The target is an unannotated protein from an Actinomycetes bacterium, possibly just one domain of it.

Target sequence: MLEKHYAPNCQVELVDSSQQALQRFDEISDQGLTAEIIDFQDDLEMYAKQLYARLRQADERKIHTVLAVMPSKGGLGDAIRDRLIKAAASN

Starting nanobody (VHH), numbered sequentially rather than by an antibody scheme: QVQLVESGGGLVQAGDSLRLSCAASGRLFRLNAMGWFRQAPGKERERVASIGTIDGSTDYADSVKGRFTISRDNAKRTLYLQMNTLKPEDTAVYYCAAGVSIRAAYWGQGTQVTVSS

Every structure and every effect on binding below comes from computation, not from experiment.

Round 1 tries A104V in the binder's CDR3, where the alanine rests against target residues S18, Q19 and L22. The binder with A104V is predicted to underperform the starting design. It has no reliable modelled pose, so there are no new contacts to inspect. One possibility is that a branched valine needs a shift in the local packing that this sequence does not support. The starting design remains the template, meaning the best design so far and the base for the next edit.

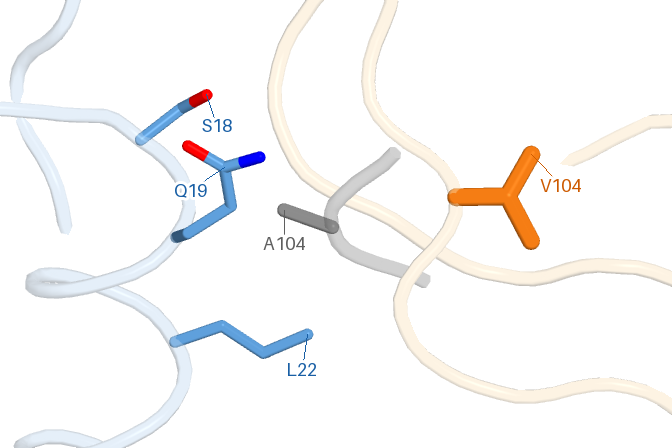
A104V beside target S18, Q19 and L22, with the old side chain in gray, the new one in orange and target residues in blue. Only one of the repeated predictions is pictured each time, with dashes for its possible hydrogen bonds; only those that persist from model to model count as bonds in the text.

Round 2 makes R27L in CDR1. The arginine lies against target F25 and S29 and forms salt bridges with D26 and D30 on the same helix. With R27L, predicted binding goes down sharply, and the binder cannot be placed with confidence. Leucine could offer a nonpolar surface to F25, but it is shorter and has no charge to pair with the aspartates, which is the likely problem. The template keeps R27.

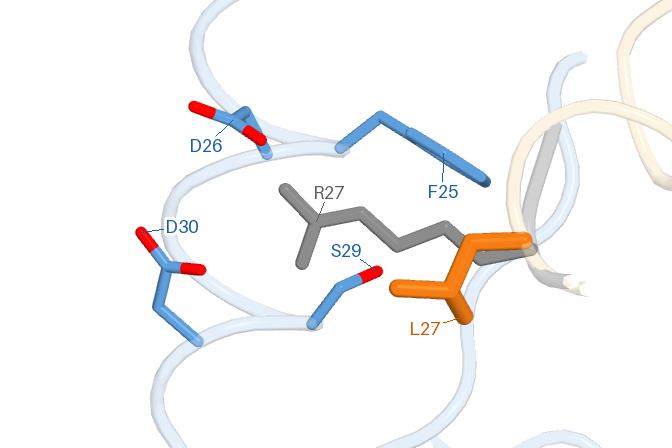
R27L shown with target F25, D26, S29 and D30.

Round 3 combines I54F/A104V. In CDR2, I54 touches only target R54, while A104 sits against target S18, Q19 and L22. Carrying both edits, the binder is expected to attach much more firmly, and it becomes the template.

F54 now spreads across target E36, R54 and R61, whereas V104 makes no lasting contact. The packing nearby also shifts: binder V100 and A105 pick up target L22, binder L31 and Y106 let go of it, and V100 leaves target S18. Since A104V alone was unfavorable, the phenylalanine is the likely source of the gain, although the edits may cooperate. A broad, flat ring suits the long aliphatic stems of glutamate and arginine, and it can also interact favorably with arginine's positive charge.

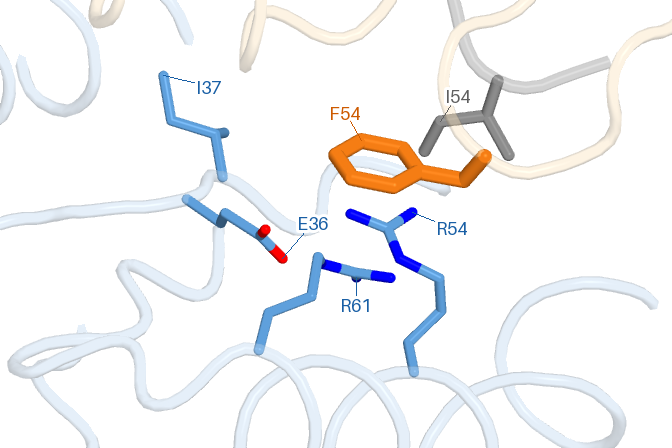
I54F shown with target E36, I37, R54 and R61.

Round 4 tests S101T in CDR3. This serine hydrogen-bonds to target S18 in the starting design, but in the current template it only grazes target D39. The binder with S101T roughly matches the template in predicted binding. Threonine brushes D39 in the same way, so presumably the hydroxyl is preserved and the added methyl finds little to do. The edit is not carried forward.

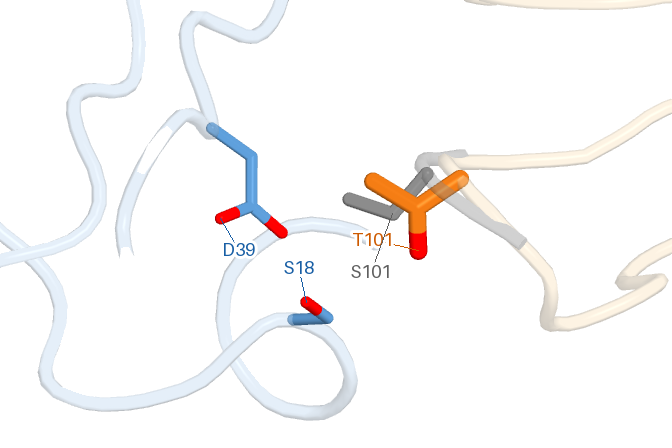
S101T shown with target S18 and D39.

Round 5 makes A33V, at a CDR1 position with no consistent contact with the target. For A33V, computed binding goes up, and the valine joins the template. V33 makes no consistent contact either, so the interface does not explain the gain. The larger side chain might help hold the loop around its neighbor N32 in shape, but that is conjecture.

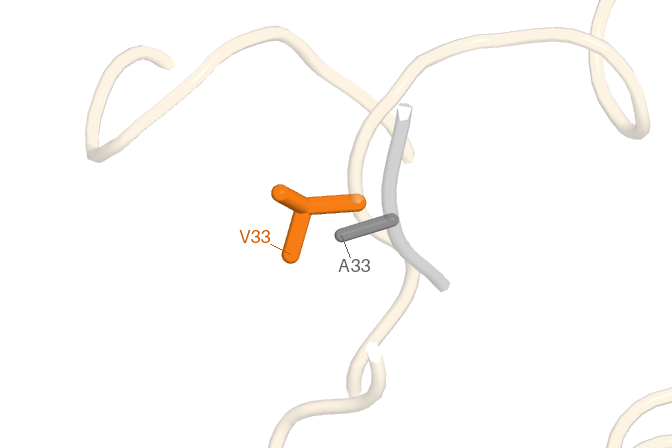
A33V in the binder, with no target residue close enough to be drawn.

Round 6 tries N32Y/F54I. Binder N32 hydrogen-bonds to the backbone of target I37, in a strand, and F54 covers target E36, R54 and R61. Carrying this pair, the binder is predicted to hold on far less firmly, so the template stands. No dependable pose emerges. A bulky tyrosine is unlikely to reproduce asparagine's short-range hydrogen bond, and isoleucine gives up the aromatic face. Either change could hurt, and this round cannot separate them.

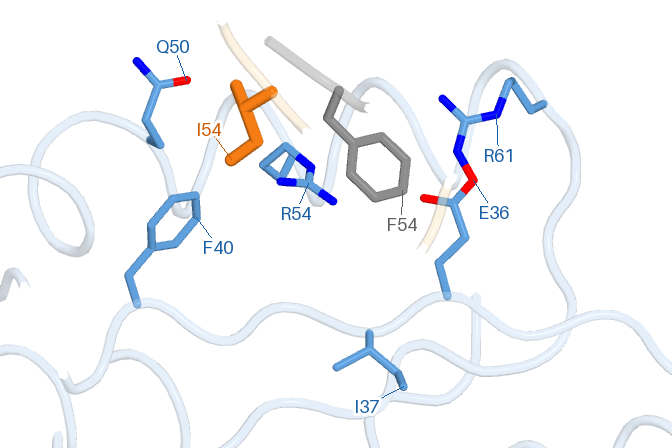
F54I among target residues including E36, I37, R54 and R61.

Round 7 puts glutamine at two positions with F54Q/V100Q. F54 lies on the target's E36, R54 and R61 patch, and V100 in CDR3 nestles against target L22, I37 and D39. The binder with these edits is modelled to fall far short of the template and is dropped. Its placement on the target is uncertain. Both edits exchange a hydrophobic side chain for a flexible amide, which is costly to bury without hydrogen-bond partners. That seems a poor match for L22 and I37 in particular, though neither edit is tested alone.

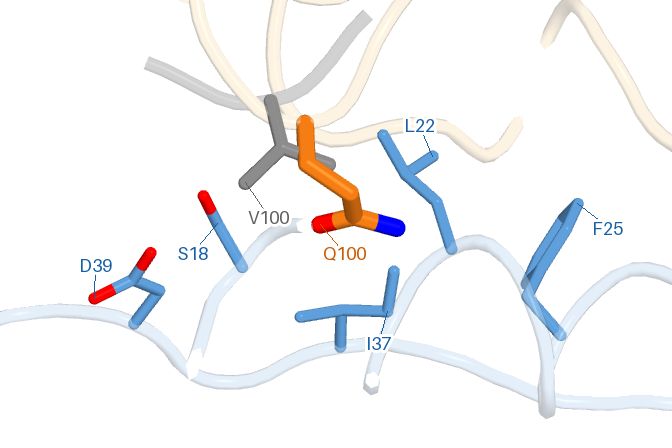
V100Q shown with target S18, L22, F25, I37 and D39.

Round 8 makes Y106D at the end of CDR3, where the tyrosine hydrogen-bonds to target D26. With Y106D, predicted binding drops steeply, and no trustworthy pose remains. Aspartate probably lacks the reach to replace that bond, and it brings a negative charge toward a helix that already carries D26 and D30. Together with R27L, this suggests that the acidic patch is selective about its partners. Y106 stays.

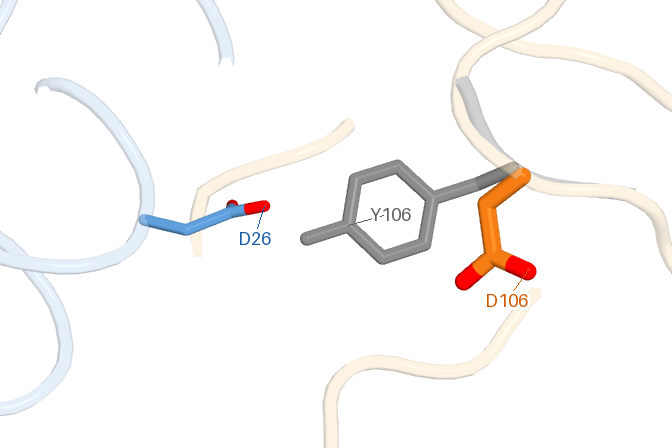
Y106D shown with target D26.

Round 9 pairs F54I/I102G. F54 contacts target E36, R54 and R61, while I102 in CDR3 has no persistent partner on the target. Carrying these edits, the binder is expected to attach less firmly, and the template is unchanged.

This variant does give a readable interface. I54 only skims target R54, G102 stays out of contact, and binder V100 loses target D39. The shrunken footprint at position 54 supports the idea that the ring is what spans that patch, although glycine may also loosen CDR3. The loss is milder than in round 6, which shares F54I, hinting that N32Y does damage of its own.

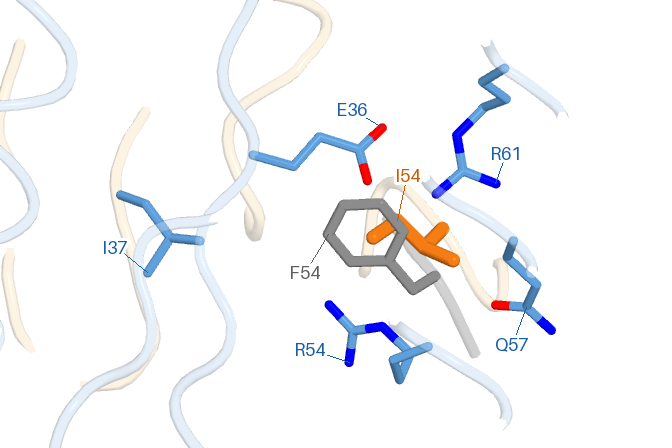
F54I shown with target E36, I37, R54, Q57 and R61.

Round 10 tries G52L/R103S. G52 in CDR2 has no regular contact with the target, whereas R103 in CDR3 hydrogen-bonds to target S18 and leans on L22. The binder with G52L/R103S is predicted to trail the template by a wide margin and is set aside. Its pose is too uncertain to read. Serine is probably too short to keep the arginine's contacts, and leucine in place of glycine could crowd or reshape the loop that presents F54. The blame could lie with either.

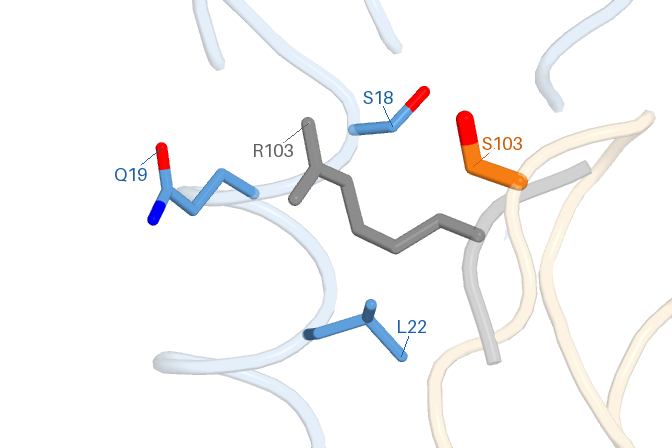
R103S shown with target S18, Q19 and L22.

Round 11 makes R27L/V100P. In this template, R27 rests on target F25 and S29 and pairs with D30, and V100 touches target L22, I37 and D39. For this pair, computed binding falls a long way, with no convincing pose, and neither edit is kept. R27L was already very costly alone, so the missing charge may be explanation enough. Proline also restricts the CDR3 backbone, but its own effect cannot be seen here.

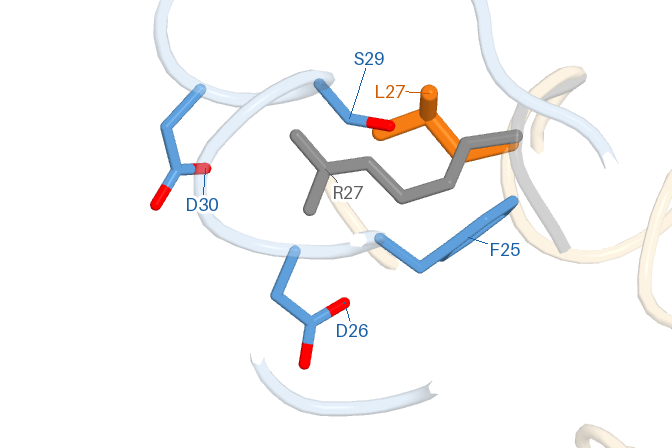
R27L next to target F25, D26, S29 and D30.

Round 12 tests F54L/Y106N, changing both the ring that lies across target E36, R54 and R61 and the tyrosine that hydrogen-bonds to target D26. Carrying these edits, the binder is predicted to attach much more weakly, and the template stays. The complex is not modelled reliably. Leucine is hydrophobic but lacks a flat face, and asparagine can donate a hydrogen bond but is much shorter than tyrosine. Keeping the general chemistry is apparently insufficient at one or both sites.

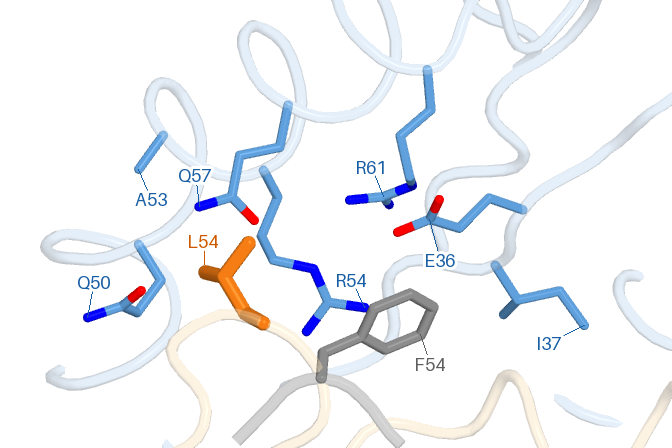
F54L among target residues including E36, R54, Q57 and R61.

Round 13 edits the same positions with F54S/Y106H, again starting from F54 on the target's E36, R54 and R61 and Y106 bonded to its D26. The binder with this pair is computed to do far worse than the template and is discarded. It settles into no clear pose. Serine removes nearly all the packing surface at position 54, which could account for the result. Whether histidine can stand in for tyrosine at 106 therefore remains open.

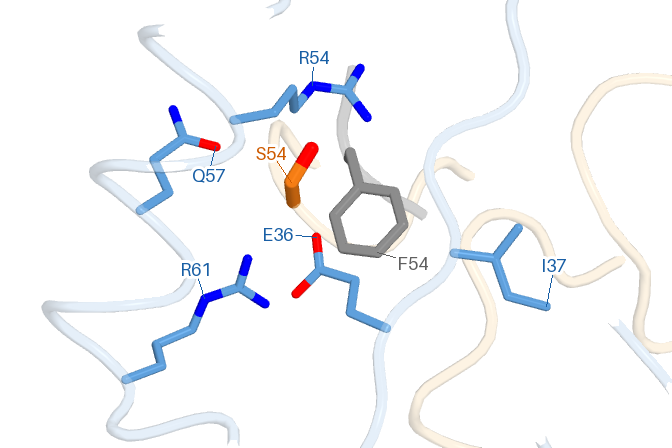
F54S shown with target E36, I37, R54, Q57 and R61.

Round 14 tries R27I/S101G. R27 has its salt bridge to target D30 and its packing against F25 and S29, while S101 by now has no stable target contact. With R27I/S101G, predicted binding goes down heavily, so both edits are left behind. There is no secure pose to examine. Isoleucine, like leucine, cannot pair with an aspartate, which fits the other results at position 27. Extra flexibility from the glycine may contribute too.

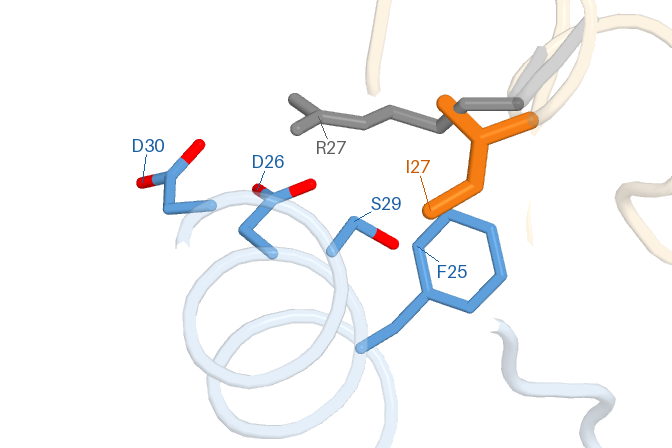
R27I shown with target F25, D26, S29 and D30.

Round 15 makes S101T/I102L, at adjacent CDR3 positions that both lack a steady hold on the target. Carrying the pair, the binder is expected to attach more firmly, and it becomes the template.

T101 makes only glancing contact with target S18 and D39, and L102 has no lasting contact. The clearer change is further along the loop, where V104 now settles against target S18, Q19 and L22 while A105 releases L22. The edits therefore seem to act indirectly, by adjusting how CDR3 sits. S101T alone was neutral on an earlier template, which points toward I102L or the combination without settling the matter. Valine evidently can fit at 104 in suitable surroundings.

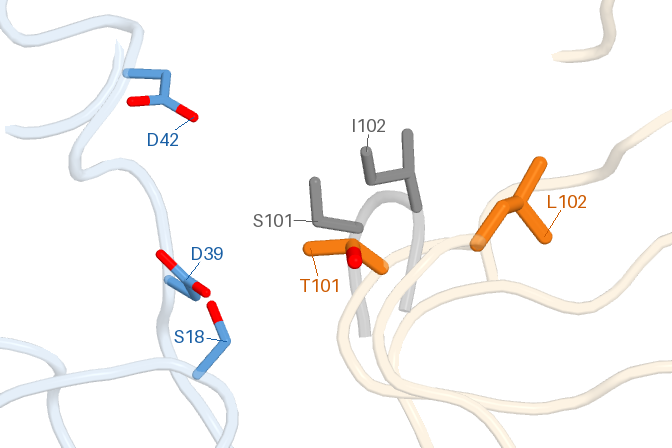
S101T and I102L shown with target S18, D39 and D42.

Round 16 moves to CDR1 with R30T/L31Y. R30 lightly brushes target T34 and A35, and L31 is tucked against target L22 and F25. The binder with R30T/L31Y is predicted to underperform the template badly and is not kept. No confident placement is found. Leucine has the more substantial contacts, so a plausible reading is that the larger, more polar tyrosine fits this hydrophobic spot poorly. A cost from losing R30 cannot be excluded.

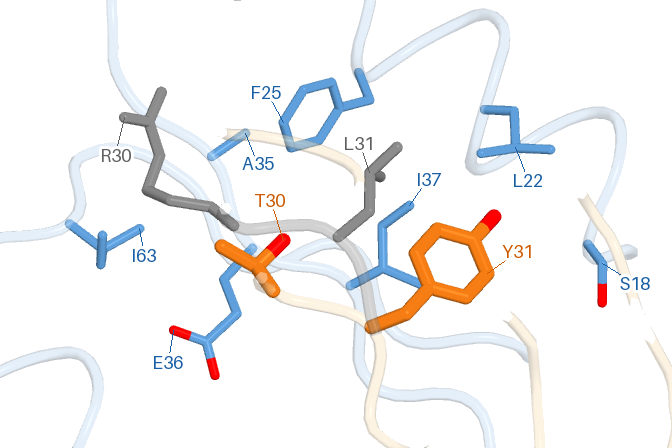
L31Y and R30T among target residues including L22, F25, A35 and I37.

Round 17 swaps two residue types with L31F/F54L. L31 sits on target L22 and F25, and F54 on target E36, R54 and R61. With the swap, modelled binding drops far below the template's, and the pose is again unreliable. The binder's composition is unchanged, so side-chain shape at each site appears to matter more than overall hydrophobicity. A ring may crowd position 31, leucine may cover too little at 54, or both.

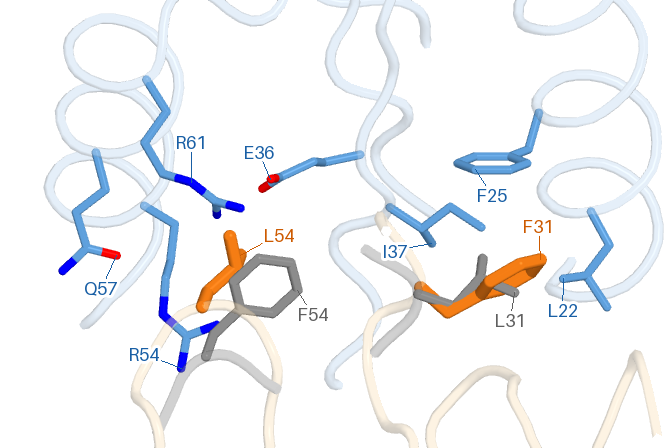
F54L and L31F among target residues including L22, F25, E36, R54 and R61.

The best design overall is the template from round 15, which carries A33V/I54F/S101T/I102L/A104V. It has a confidently modelled interface and is predicted to bind far better than the starting nanobody.

Final sequence: QVQLVESGGGLVQAGDSLRLSCAASGRLFRLNVMGWFRQAPGKERERVASIGTFDGSTDYADSVKGRFTISRDNAKRTLYLQMNTLKPEDTAVYYCAAGVTLRVAYWGQGTQVTVSS

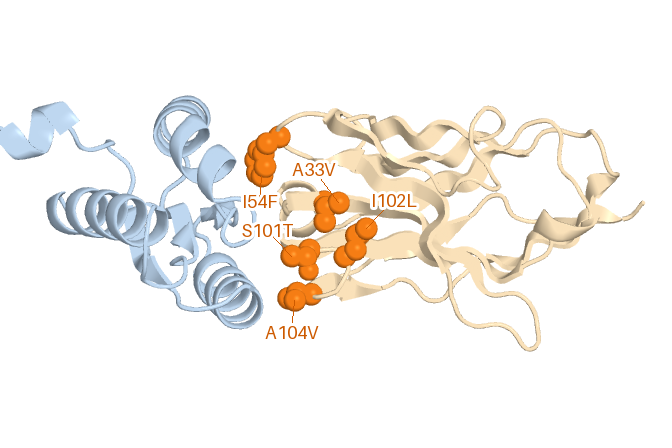
The whole final complex, with the target in pale blue, the binder in pale orange and the side chains that differ from the start as orange spheres.

For this target, the predictions favor a binder that meets the acidic helix with long polar side chains. Binder R27 pairs with target D26 and D30 while lying on F25 and S29, and binder Y106 hydrogen-bonds to D26. They also favor phenylalanine at binder position 54, spanning target E36, R54 and R61, so even a charged patch can be a good home for an aromatic ring.

Between these sites, the favored side chains are compact and aliphatic: binder L31 against target L22 and F25, V100 against S18, L22, I37 and D39, and V104 against S18, Q19 and L22, though that last valine is unfavorable as a lone edit. Binder N32 adds a hydrogen bond to the backbone of target I37. Conservative edits with little direct contact, namely A33V and the S101T/I102L pair, also improve predicted binding, perhaps by positioning the loops.

The clearest things to avoid are an aliphatic residue at binder position 27 and aspartate at 106. On the weaker evidence of paired edits, the predictions also disfavor giving up the ring at 54, putting aromatics at 31 or 32, putting glutamine or proline at 100, and combining a bulky residue at 52 with the loss of R103.